User: The target is a thiol:disulfide interchange protein from a gammaproteobacterium, and the binder is a nanobody.

Target sequence: MKLTRLLCLLILLLTHASLQAADAPENTLRQGLQQLLPGKAPDSITESPLSGVYEVHYGSDIFYVSRDGRYLLQGDLYDLVQKANLTEAKRAVARKVALATVSDADKIIFKGTKTDHIIDVFTDVDCGYCRKLHQQIADYNELGIEIRYLAFPRTGINTESYYKAVSVWCSKDKQTALTRAKQGVKMPRLSCNNTVAEQFALGNQIGVDGTPTLVLADGTVIPGYKPPQELRQLLDEHFAPDRH

Starting nanobody: QVQLQESGGGLVQPGGSLRLSCAASGFNIGLMNVGWFRQAPGKEREFVAASRSSDGSTNYADSVKGRFTISTDNAKNTVYLQMNSLNSGDTAVYYCAAKAIVFSDSYNEEAFHYWGQGTQVTVSS

What is the site like?

Reply: It combines hydrophobic target residues, including Leu36, Leu37, Pro38, Phe63 and Leu72, with polar ones such as Lys40, Asp61, Asn204 and Gln205. The nanobody meets it mainly through CDR3, with help from CDR1 and the framework. Numbering is sequential along each chain, not by an antibody scheme.

Every structure and binding outcome here is computed, not measured. Each mutant is compared with the reference, meaning the best design so far.

User: Briefly, what do M32R and A111T do to binding?

Reply: They are predicted to impair it severely. The binder's Met32, in CDR1, only grazes the target's Gln35, Leu36 and Pro38, and Ala111, in CDR3, has no steady contact. The mutant cannot be placed with confidence. A charge beside that hydrophobic stretch may be unwelcome, but neither mutation is tested alone.

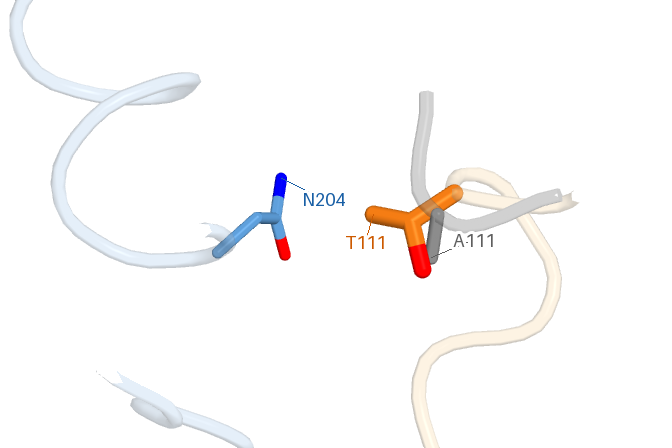
A111T near the target's Asn204, overlaid on the earlier pose, with the old side chain gray, the new one orange and target residues blue. Here and below, any dashes link polar atoms that lie close in one sampled model; only those that persist from model to model count as bonds in the text.

User: How does V102N with F103Y compare with the reference?

Reply: It probably underperforms by a wide margin. In the reference's CDR3, Val102 rests against the target's Leu36, Phe63 and Leu72, and Phe103 against Leu37, Tyr58 and Asp61. No reliable pose emerges for the mutant. Both mutations add polar groups to a largely oily patch, where shedding water may cost more than it returns.

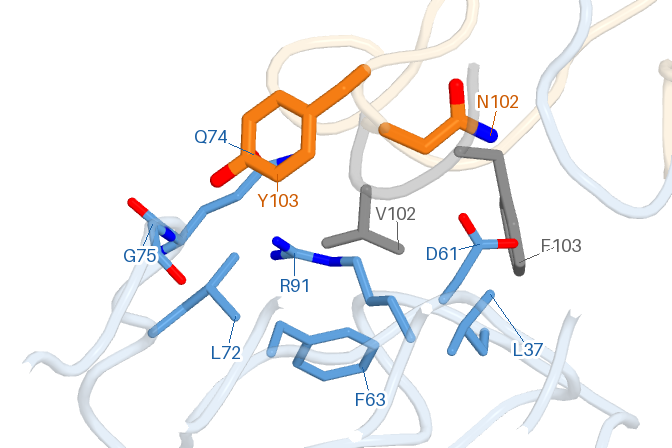
V102N and F103Y overlaid on the earlier pose, with target residues including Leu37, Asp61, Phe63 and Leu72.

User: Can you help me understand how A100S and A111K affect recognition?

Reply: Predicted recognition improves, and this mutant becomes the reference. In CDR3, Ala100 lies against the target's Leu36 and Leu37, whereas Ser100 hydrogen-bonds to the Leu36 backbone. Lys111 reaches the target where alanine did not, forming a salt bridge with Asp61, touching Gln205 and hydrogen-bonding to its backbone. The binder's Met32 also settles against Pro38, while its Glu110 leaves Phe200. Either mutation could account for the gain.

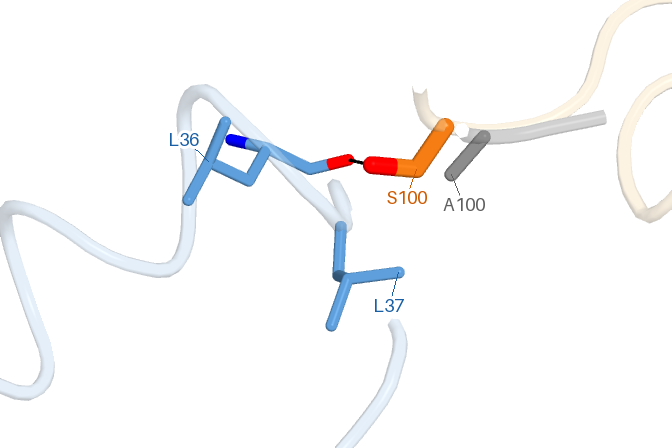
A100S beside the target's Leu36 and Leu37.

User: How would you describe the impact of V102A and F103M?

Reply: Negligible, most likely, so the reference stays. Ala102 keeps the target's Phe63 and Leu72 but loses Leu36 and Leu37. Met103 retains phenylalanine's partners and adds Phe63, and the backbone of the binder's Ser104 bonds to Asp61. These gains may offset the smaller side chain at 102.

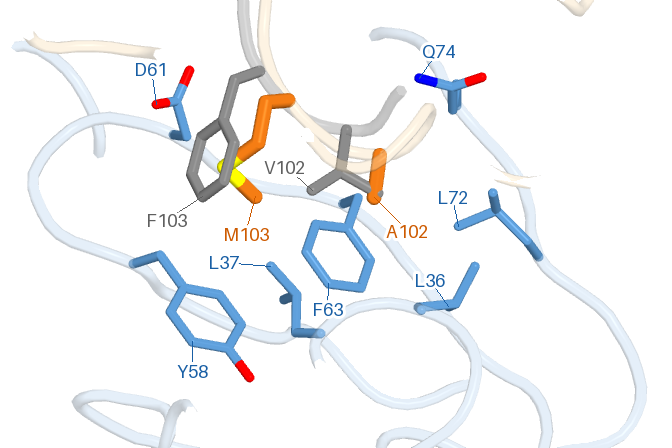
V102A and F103M among the target's Leu36, Leu37, Tyr58, Asp61, Phe63 and Leu72.

User: In short, S100P and N108A?

Reply: They impair predicted binding and are dropped. Pro100 touches the target's Leu37 but lacks serine's hydrogen bond to Leu36. Ala108, also in CDR3, still touches Asn204 but cannot hydrogen-bond to it as asparagine does. CDR1 loses contact with Gln35 and Pro38 too. The missing bonds could explain this, as could proline's constraint on the loop.

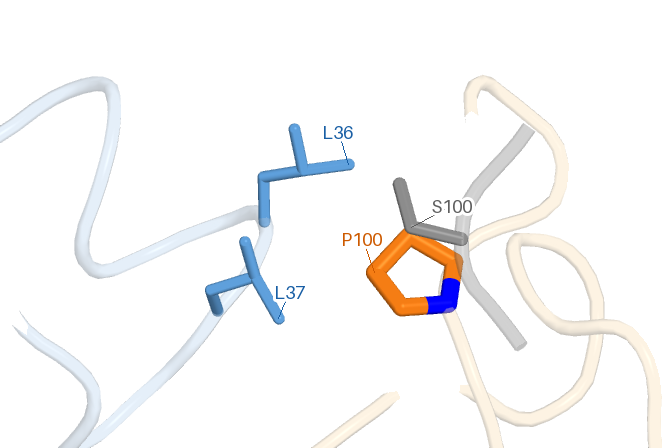
S100P next to the target's Leu36 and Leu37.

User: Evaluate F103P and Y114N against the reference.

Reply: The mutant probably falls far short, and its pose is uncertain. Phe103 normally covers the target's Leu37, Tyr58 and Asp61. Tyr114, at the end of CDR3, lies against Pro38 and Lys40 and hydrogen-bonds to the Pro38 backbone. Removing both rings plausibly strips away too much packing, and proline may distort the loop.

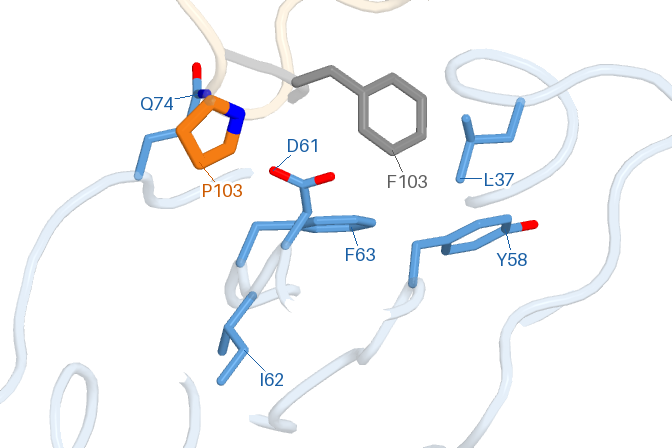
F103P overlaid on the earlier pose, near the target's Leu37, Tyr58, Asp61 and Phe63.

User: What happens to recognition with S106N and H113Y?

Reply: It is expected to improve, making this the new reference. In CDR3, His113 touches only the target's Lys40, while Tyr113 spans Leu37 and Lys40, although the neighbouring Tyr114 gives up its Lys40 contact. The larger ring suits leucine and the hydrocarbon stem of lysine. Position 106 has no steady contact with either side chain here, so tyrosine is the likelier contributor, though it is not isolated.

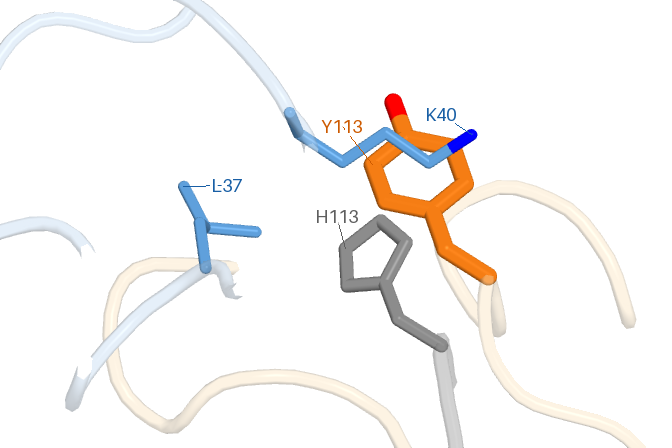
H113Y beside the target's Leu37 and Lys40.

User: What impact do N28T and V34L have?

Reply: Most likely a negligible one, and they are not kept. Neither CDR1 position makes steady contact with the target before or after, which fits the unchanged prediction.

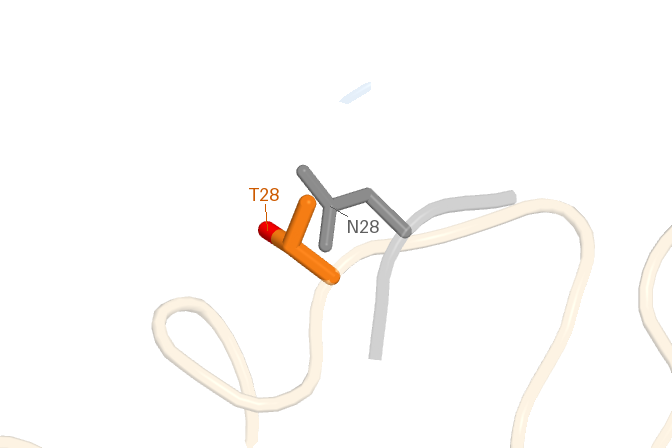
N28T, with no target residue close enough to be drawn.

User: Briefly, D105G and N108D?

Reply: They have no clear effect on predicted binding, so the reference stands. CDR3 position 105 stays clear of the target as aspartate or glycine. Asp108 still rests on the target's Asn204 but loses the hydrogen bond. That bond seems dispensable, unless removing the charge at 105 compensates.

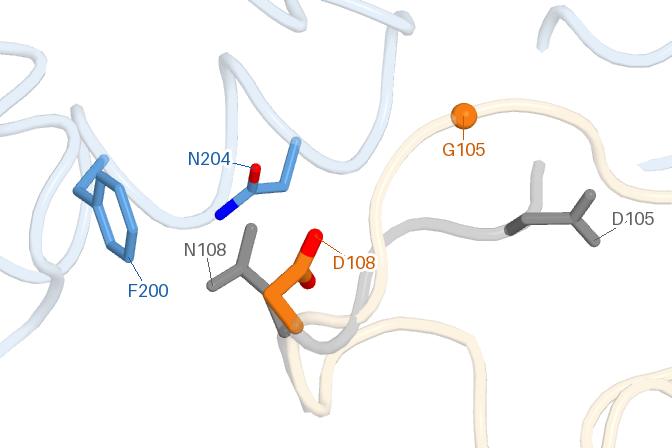
D105G and N108D, with the target's Phe200 and Asn204.

User: How do F103K and Y114D measure up to the reference?

Reply: They probably do much worse, and no dependable pose is found. Charged groups replace the binder's rings against the target's Leu37 and Tyr58, and against Pro38. Lysine might seem a match for the target's Asp61, but any such attraction appears insufficient to make up for the lost hydrophobic surface.

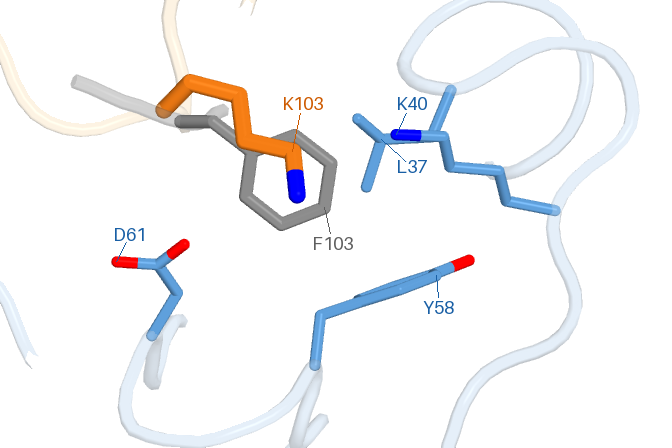
F103K with the target's Leu37, Lys40, Tyr58 and Asp61.

User: I wonder how Y113N and Y114K affect recognition.

Reply: Predicted recognition suffers badly. Asn113 loses the target's Leu37 and only brushes Lys40. Lys114 keeps a hydrogen bond to the Pro38 backbone but no longer packs against that residue. This suggests the tyrosines' broad surfaces matter, and that the bond alone cannot stand in for them.

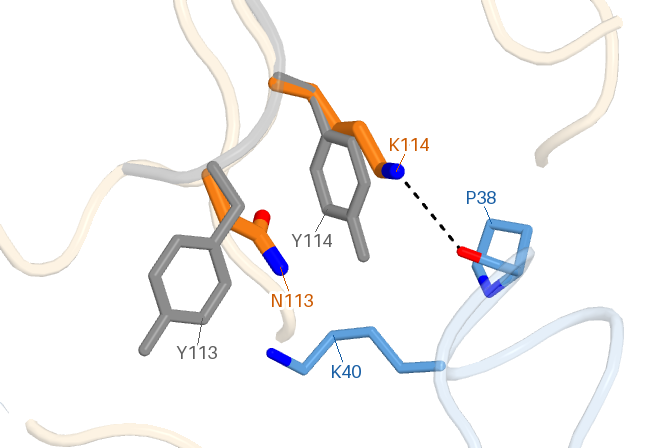
Y113N and Y114K near the target's Pro38 and Lys40, with the old binder overlaid on the new pose.

User: How would you describe the effect of V102P and N108F?

Reply: Strongly negative, most likely. Pro102 keeps the target's Leu36, Phe63 and Leu72 but loses Leu37. Its backbone bonds to Gln74, while that of the binder's Ile101 stops doing so. Phe108 trades the Asn204 hydrogen bond for added packing on Phe200. These contacts hardly explain so large a drop, though a strained CDR3 might.

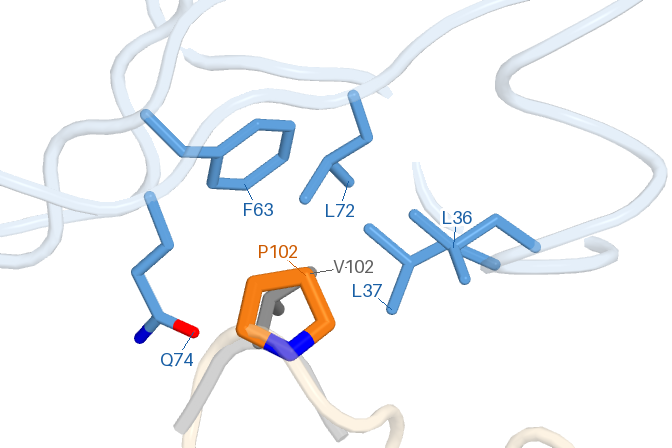
V102P among the target's Leu36, Leu37, Phe63, Leu72 and Gln74.

User: V102A and F103Q?

Reply: They are predicted to impair binding. Ala102 again loses the target's Leu36 and Leu37, and Gln103 keeps Leu37 and Asp61 but loses Tyr58. New backbone bonds, from the binder's Ala102 to Gln74 and Ser104 to Asp61, do not rescue it. Since V102A is tolerated alongside methionine, glutamine's polarity is the likelier problem, although the reference differs between the two comparisons.

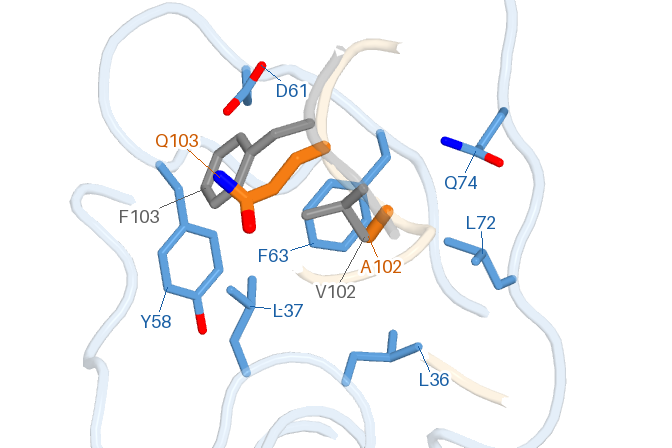
V102A and F103Q with the target's Leu36, Leu37, Tyr58, Asp61, Phe63 and Leu72.

User: Evaluate F27V and Y114V relative to the reference.

Reply: The mutant probably underperforms it. CDR1 position 27 only skims the target's Pro38 either way. Val114 loses both the packing and the hydrogen bond at Pro38, and the binder's Val102 slips off Leu36. Position 114 is the likelier cause, as valine seems too short to reach.

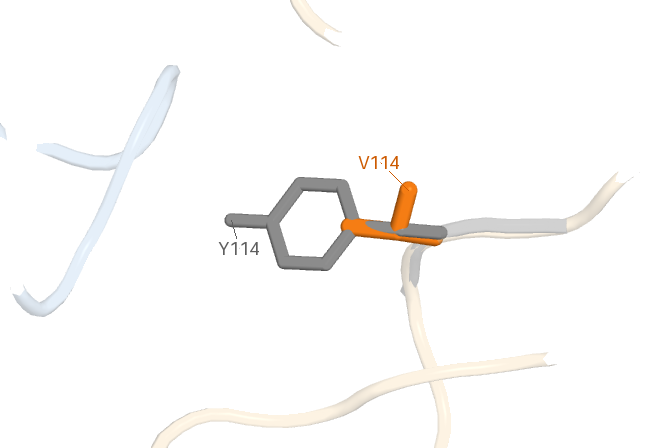
Y114V with the old binder overlaid on the new pose and no target residue near enough to draw.

User: And how is recognition affected by F103L and D105G?

Reply: It is predicted to improve, so this mutant becomes the reference. Leu103 keeps the target's Leu37 and Asp61 while giving up Tyr58, and Gly105 lightly touches Asn204 and Gly207. The binder's Ile101 loses Leu36, but Ser104 now hydrogen-bonds to Asp61 through both backbone and side chain. A smaller hydrophobic residue and a flexible glycine may let the loop settle closer. D105G brings no gain alongside N108D, which hints at leucine without proving it.

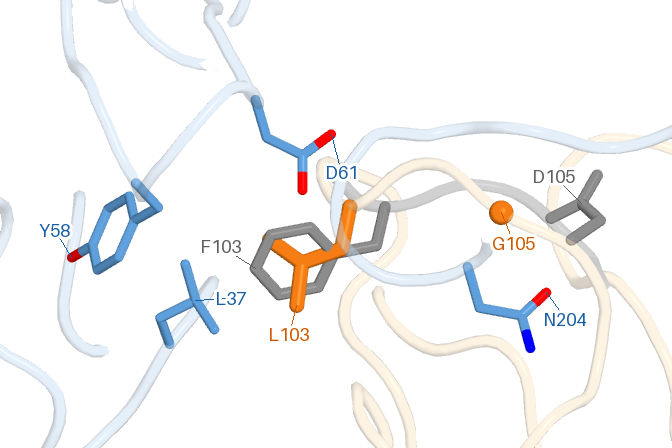
F103L and D105G with the target's Leu37, Tyr58, Asp61 and Asn204.

User: Which design is best overall?

Reply: The one carrying A100S, F103L, D105G, S106N, A111K and H113Y. Its predicted binding is far better than the starting nanobody's, and its interface is modelled confidently. Here the binder's Asn106 also touches the target's Asp209.

Final sequence: QVQLQESGGGLVQPGGSLRLSCAASGFNIGLMNVGWFRQAPGKEREFVAASRSSDGSTNYADSVKGRFTISTDNAKNTVYLQMNSLNSGDTAVYYCAAKSIVLSGNYNEEKFYYWGQGTQVTVSS

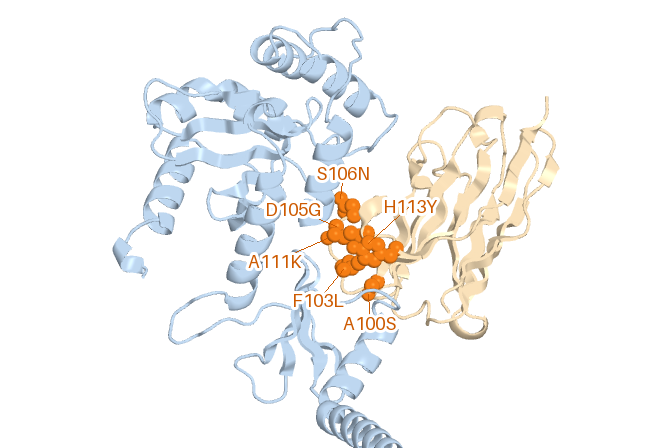
The final complex, with the target pale blue, the binder pale orange and side chains that differ from the start as orange spheres.

User: What does this target want from a binder?

Reply: The predictions favor a hydrophobic CDR3 centre, with Ile101, Val102 and Leu103 covering the target's Leu36, Leu37, Phe63 and Leu72. An aromatic ring seems unnecessary at 103, but tyrosines are favored at 113 and 114, over Leu37, Pro38 and Lys40.

Around that centre, they favor well-placed polar groups: Ser100 for the target's Leu36 backbone, Ser104 for Asp61, and Lys111 for Asp61 and Gln205. Asn108 pairs with the target's Asn204, though aspartate appears tolerable there.

They disfavor polar or charged replacements at 102 and 103, proline at 100, 102 or 103, and loss of the tyrosine at 114. Because the mutations come in pairs, these preferences for individual positions remain inferences.